Interviewer: The target is FAD assembly factor SdhE, from unclassified Gammaproteobacteria: MEEVSETRSQTELNRLRWRSRRGMAELDVLFVPFFEEAFDALNAEMKEVYARMLDEEDPELWSWFSEQSAPNDPQYRSLVSLMLSRVRPNDS

The starting minibinder is: SESREEKFLRYYRFARRIFSSRIKEILEYVREFEEENEDEEAVEEVIEEARAEIRELRRQFKRFLEFLFRLYSEGADSEELEFFERILREQ

Folding the sequences together gives this model.
């Protein structure tokens, strides 16, 4: 029996990778490197939040990342904040 | 560790590759369509559609660069701002 809680299948990872490419190219700059560099280190809860966030519409996503609006869902707020923190300049 | 300028350049260059790659894909599609089709009116329609898509991509790239500059200009000293502005001027 496969260990369901330890790893995602390669098929699931490929689907997430594909879905991380967005219609709006601006979002590719945010989502693609995050998926490749940071997704694997997320805990299981945040991995599920990322997967769900990919179902949101591009204009809504861009409004969150460009800080024109904030998501109502606290998990989305946390994930958007984390993704932006990787793009922002370092403090020191 | 990565400096402010190095990180800005990394995201700028990555964005430039993303947008350039999308433009390249559009141009390749147009080229292939022209090679496979003799209907001049259909080819002209595809070219005009491609031009509209490329204009939108350039607008999106500019919007992303404005966003990136806004993130990096906060708290930047004058030397850093000059560096970022020089990079953006080259567009």
């Amino acid at each position: 029996m496969e260990e369901v809680s330890e790893t995602r299948s390669q098929t699931e990872l490929n689907r997430l990778r594909w879905r991380s490419r967005r219609g709006m190219a601006e979002l590719d700059v945010l989502f693609v490197p995050f998926f490749e560099e940071a997704f694997d280190a997320l805990n299981a809860e945040m991995k599920e939040v990322y997967a769900r966030m990919l179902d949101e519409e591009d204009p809504e996503l861009w409004s969150w990342f460009s800080e024109q609006s904030a998501p109502n869902d606290p998990q989305y707020r946390s994930l958007v904040s984390l993704m932006l923190s990787r793009v922002r300049p370092n403090d020191s | 560790s990565e400096s402010r300028e190095e990180k800005f350049l990394r995201y700028y260059r990555f964005a430039r590759r993303i947008f350039s790659s999308r433009i390249k894909e559009i141009l390749e599609y147009v080229r292939e369509f022209e090679e496979e089709n003799e209907d001049e009116e259909a080819v002209e329609e595809v070219i005009e559609e491609a031009r509209a898509e490329i204009r939108e991509l350039r607008r999106q790239f500019k919007r992303f660069l404005e966003f990136l500059f806004r993130l990096y200009s906060e708290g930047a000293d004058s030397e850093e701002l000059e560096f970022f502005e020089r990079i953006l001027r080259e567009q």

Designer: All structures and outcomes here come from comparing computed predictions, not from measurements.

Interviewer: What happens on changing binder serine 3 to threonine?

Designer: Predicted affinity is about the same. Neither side chain keeps a contact with the target from this loop position, so the starting design remains our baseline.

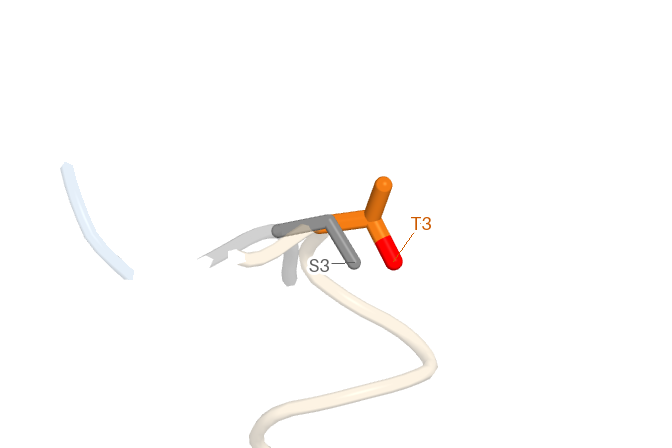
Serine 3 to threonine, with the old side chain gray and the new orange; target residues, blue in close-ups, are too distant to appear here. In every panel, a dashed line is a polar contact in that particular model; the text follows the consensus of the predictions, so the two can differ.

Interviewer: And isoleucine 18 to arginine, in the first helix?

Designer: The modelled interface deteriorates. Isoleucine rests against target Asp28 and Val29. Arginine forms a salt bridge with Asp28, but gives up Val29 and sits near target Arg21. Repulsion and lost packing probably outweigh the bridge, so Ile18 stays.

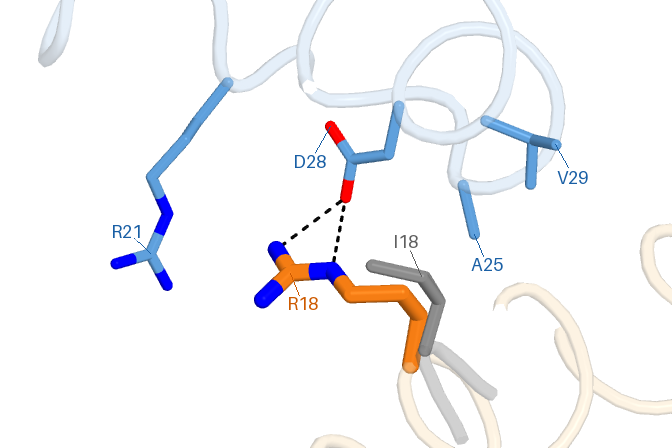
Isoleucine 18 to arginine, beside target Arg21, Asp28 and Val29.

Interviewer: What about glutamine 60 to arginine, in the second helix?

Designer: Predicted affinity rises, and this mutant becomes the baseline. Glutamine lies against target Glu26; arginine keeps that contact and adds a salt bridge. Binder Arg63 loses its own bridge to Glu26, while binder Ile18 and Phe64 gain contacts with target Ala25 and Trp62, respectively. Position 60 may be the better place from which to pair with that negative charge.

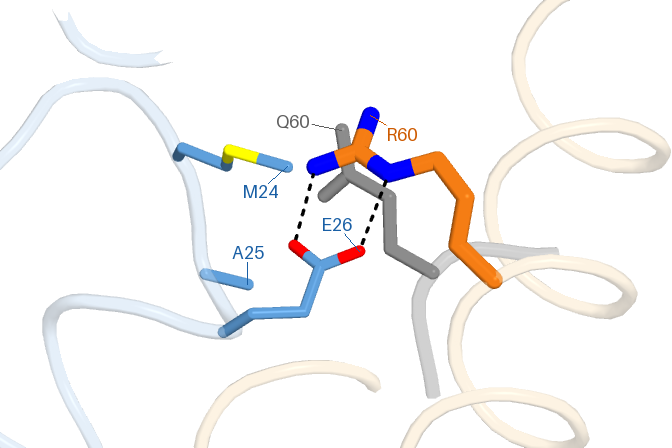
Glutamine 60 to arginine, near target Met24, Ala25 and Glu26.

Interviewer: Suppose we combine tyrosine 11 to aspartate with arginine 70 to glutamate?

Designer: Predicted affinity falls sharply, and the binder can no longer be placed reliably. In the baseline, Tyr11 touches target Val87, while Arg70 pairs with target Glu67 and hydrogen-bonds to the backbone of Ser66. Acids plausibly suit neither a hydrophobic neighbour nor an acidic one, but their effects cannot be separated. Both are dropped.

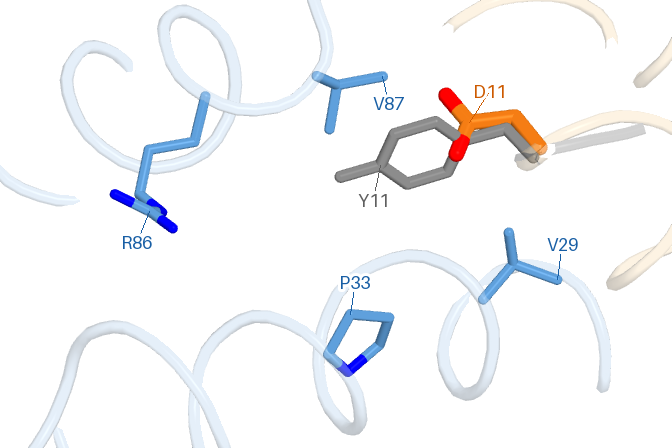
Tyrosine 11 to aspartate, overlaid on the baseline pose near target Val29, Pro33 and Val87.

Interviewer: How about phenylalanine 64 to leucine with phenylalanine 67 to leucine?

Designer: Predicted affinity decreases, so both rings stay on the second helix. Leu64 still meets target Glu26, Val29 and Trp62. Leu67 keeps target Trp62 but loses Ser66 and Leu84. That points toward position 67, although this pair alone cannot assign the blame.

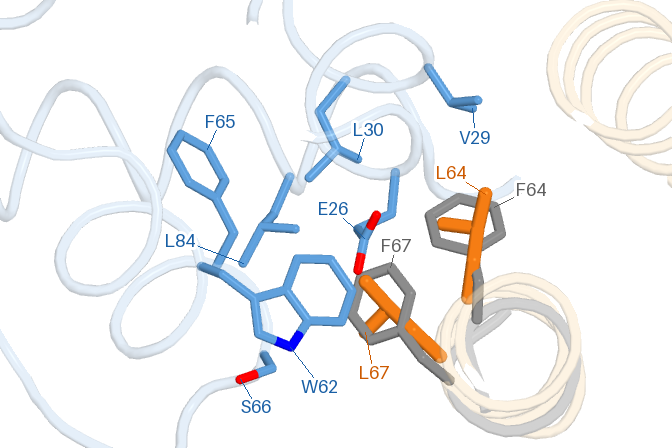
Phenylalanines 64 and 67 to leucine, among target Glu26, Val29, Trp62, Ser66 and Leu84.

Interviewer: What does tyrosine 11 to methionine do?

Designer: The modelled interface deteriorates, and tyrosine is retained. Methionine still reaches target Val87 from the first helix, but binder Leu71 loses its contact with that valine. A flexible chain may support this patch less well than a broad ring.

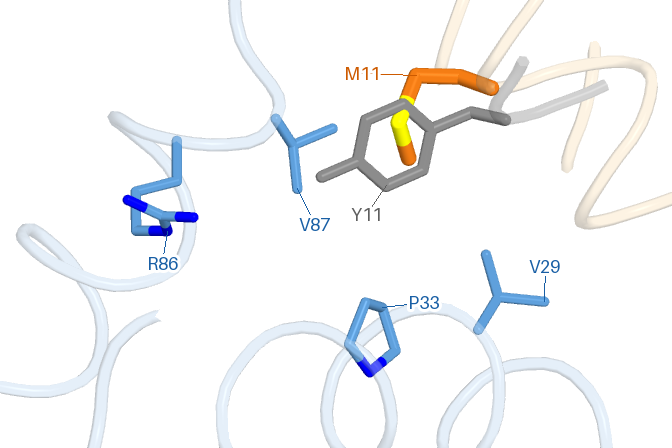
Tyrosine 11 to methionine, near target Val29, Pro33 and Val87.

Interviewer: And phenylalanine 14 to methionine, a turn further along?

Designer: Predicted affinity holds about level. Methionine keeps the ring's contacts with target Val29 and Pro33 and loses Val32, which suggests that the ring is dispensable here. The baseline is unchanged.

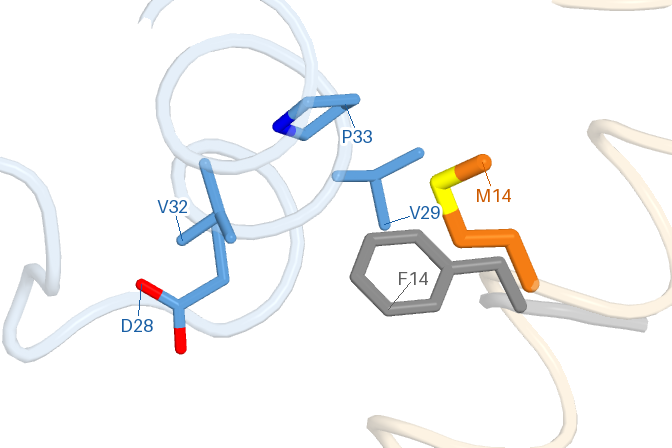
Phenylalanine 14 to methionine, beside target Val29, Val32 and Pro33.

Interviewer: What about phenylalanine 67 to leucine by itself?

Designer: Predicted affinity falls steeply, so the swap is discarded. Phenylalanine spans target Trp62, Ser66 and Leu84, whereas leucine reaches only Trp62. Hydrophobic character alone seems insufficient without the ring's reach. The contacts do not explain why the loss is milder when Leu64 accompanies it.

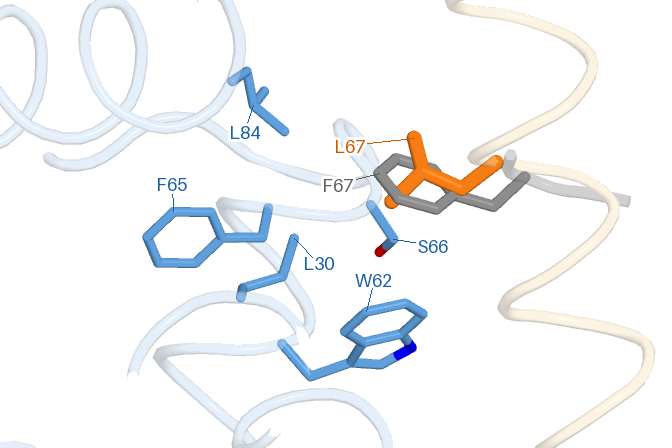
Phenylalanine 67 to leucine, with target Trp62, Ser66 and Leu84.

Interviewer: How does phenylalanine 64 to histidine fare?

Designer: The modelled interface deteriorates badly, and Phe64 stays. Both rings touch target Glu26, Val29 and Trp62, so the contacts alone offer no explanation. Histidine is more polar, and burying it beside valine and tryptophan may cost favorable interactions with water.

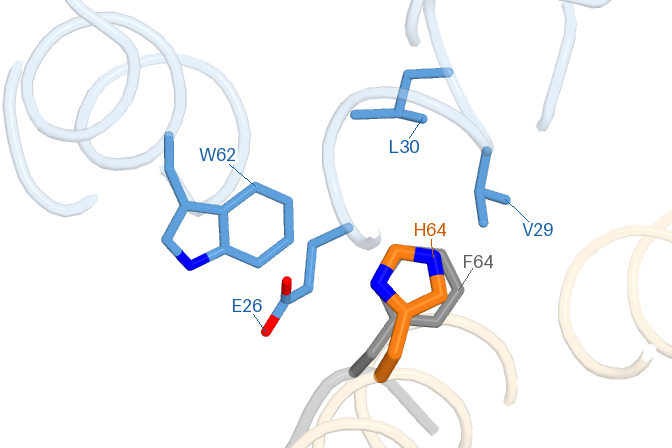
Phenylalanine 64 to histidine, among target Glu26, Val29, Leu30 and Trp62.

Interviewer: Take tyrosine 11 to glutamate together with tyrosine 72 to isoleucine.

Designer: Predicted affinity decreases greatly. Glu11 only grazes target Val29 and Val87. On the second helix, Tyr72 lies along target Val87, Arg88 and Pro89 and hydrogen-bonds to the Val87 backbone; isoleucine lacks the hydroxyl and hardly reaches that stretch. Binder Lys7 also loses hydrogen bonds to target Arg86 and Asn90. Either swap could be loosening this region, and neither is kept.

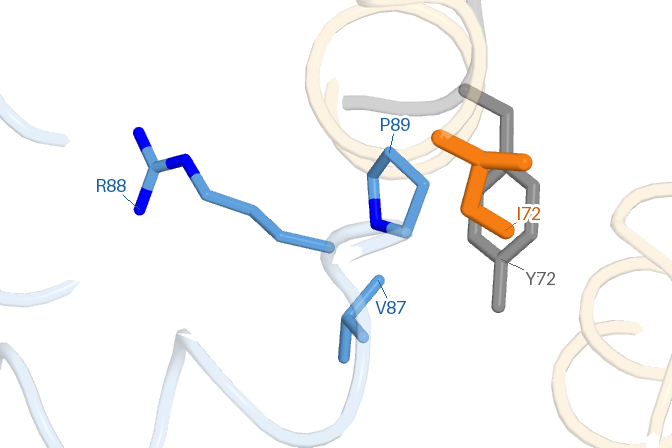
Tyrosine 72 to isoleucine, beside target Val87, Arg88 and Pro89.

Interviewer: And alanine 15 to leucine, in the first helix?

Designer: Predicted affinity falls a long way, with no dependable bound arrangement. Alanine's methyl group sits against target Val29, probably leaving too little room for leucine. The baseline keeps alanine.

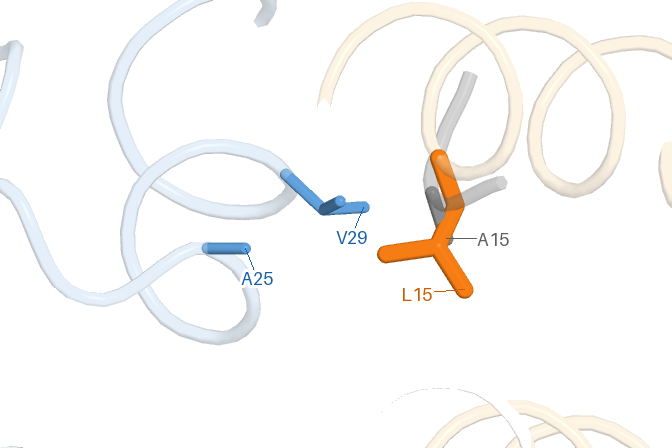
Alanine 15 to leucine, near target Ala25 and Val29.

Interviewer: What comes of phenylalanine 14 to arginine plus phenylalanine 67 to leucine?

Designer: The modelled interface deteriorates, and the mutant is set aside. Arg14 keeps target Pro33 and trades Val29 and Val32 for a salt bridge with Glu37. Leu67 again loses target Ser66 and Leu84 and, given its effect alone, is the likely cause.

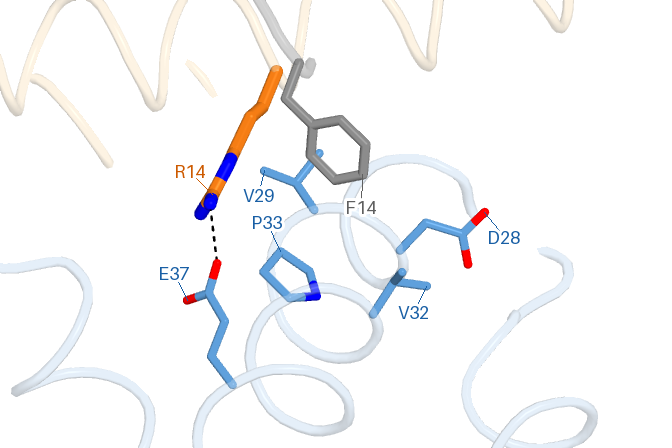
Phenylalanine 14 to arginine, with target Val29, Val32, Pro33 and Glu37.

Interviewer: How about tyrosine 11 to tryptophan with isoleucine 18 to valine?

Designer: The modelled interface improves, and both swaps enter the baseline. Trp11 keeps target Val87 and extends to Val29 and Pro33. The smaller Val18 holds target Ala25 and Val29 but releases Asp28, and binder Phe14 loses target Val32. The larger ring's hydrophobic coverage is a plausible reason, but neither swap is tested alone.

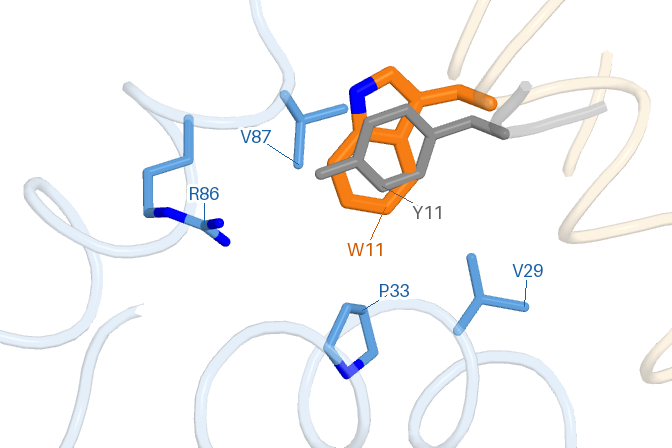
Tyrosine 11 to tryptophan, among target Val29, Pro33 and Val87.

Interviewer: On that baseline, what does phenylalanine 14 to arginine do alone?

Designer: Predicted affinity increases, so Arg14 is carried forward. It gives up target Val29, stays against Pro33 and forms the salt bridge with Glu37. With binder Trp11 now covering Val29, the charge pair may be worth more than another ring.

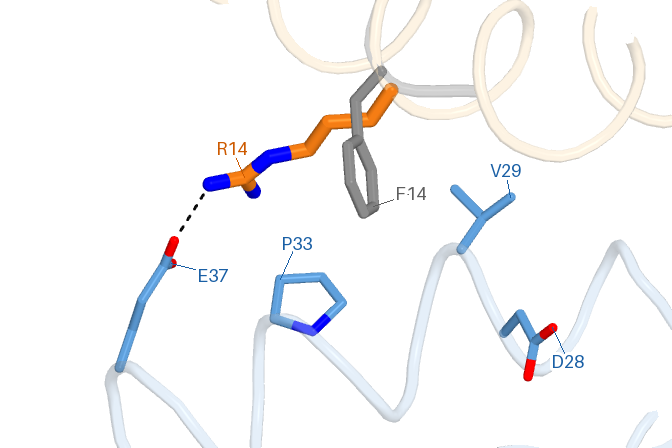
Phenylalanine 14 to arginine, beside target Val29, Pro33 and Glu37.

Interviewer: And serine 21 to lysine with glutamate 41 to glycine?

Designer: The modelled interface is essentially unchanged. These positions, on the first and second helices respectively, have no lasting contact with the target before or after. Neither swap is adopted.

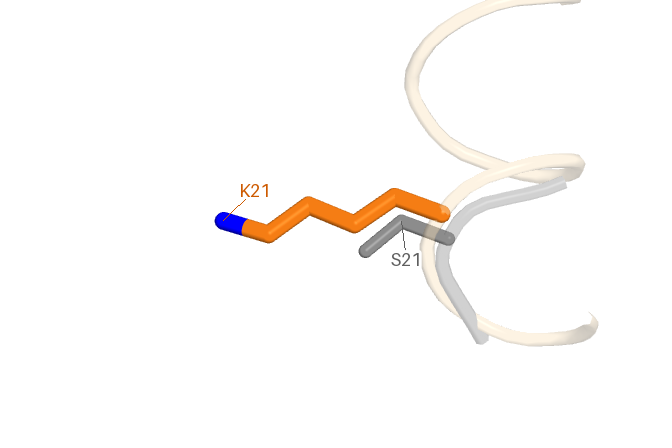
Serine 21 to lysine, with no target residue close enough to draw.

Interviewer: What about arginine 63 to alanine?

Designer: Predicted affinity hardly moves, and the baseline stands. Arg63 now only brushes target Trp62 from the second helix, and alanine makes no consistent contact. With binder Arg60 pairing with target Glu26, there is apparently little to lose.

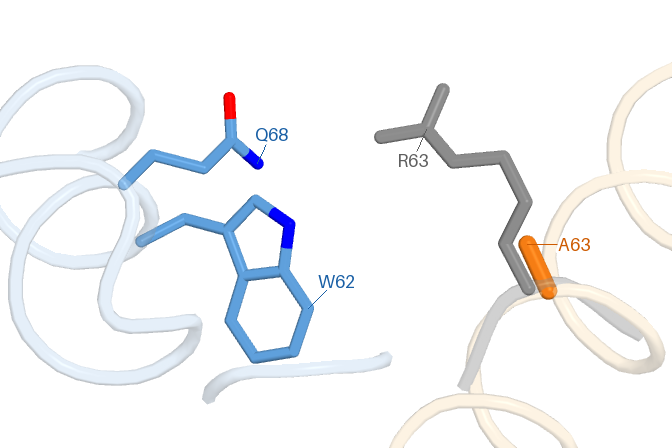
Arginine 63 to alanine, near target Trp62 and Gln68.

Interviewer: Which design comes out best overall?

Designer: The one combining glutamine 60 to arginine, tyrosine 11 to tryptophan, isoleucine 18 to valine and phenylalanine 14 to arginine. Its interface is confidently modelled, and its predicted affinity is far above the start's. Its sequence is: SESREEKFLRWYRRARRVFSSRIKEILEYVREFEEENEDEEAVEEVIEEARAEIRELRRRFKRFLEFLFRLYSEGADSEELEFFERILREQ

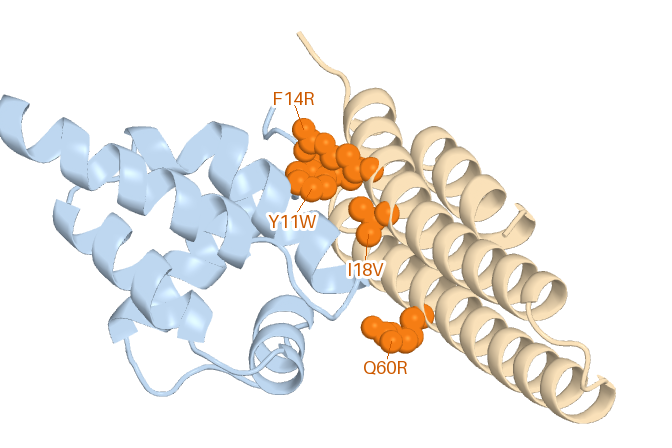
The whole final complex, with the target pale blue, the binder pale orange and the side chains that differ from the start as orange spheres.

Interviewer: So what does this target want from a binder?

Designer: The predictions favor aromatic rings over its hydrophobic patches: Phe64 against target Val29, Leu30 and Trp62, and Phe67 reaching from target Trp62 to Leu84. They also favor Trp11 across target Val29, Pro33 and Val87, together with Val18, and Tyr72 along target Val87 to Pro89, though that evidence comes from paired swaps. Position 15 appears to need a small side chain.

Around that core, they favor arginines facing acids: binder Arg60 with target Glu26, and binder Arg14 with target Glu37. Binder Arg22 and Arg70 likewise pair with target Asp28 and Glu67, and binder Lys7 hydrogen-bonds to the target's tail, although none of these is varied alone.

The predictions argue against bulk at 15, histidine at 64, a shorter side chain at 67, losing the ring at 11, and a positive charge at 18, where target Arg21 lies close.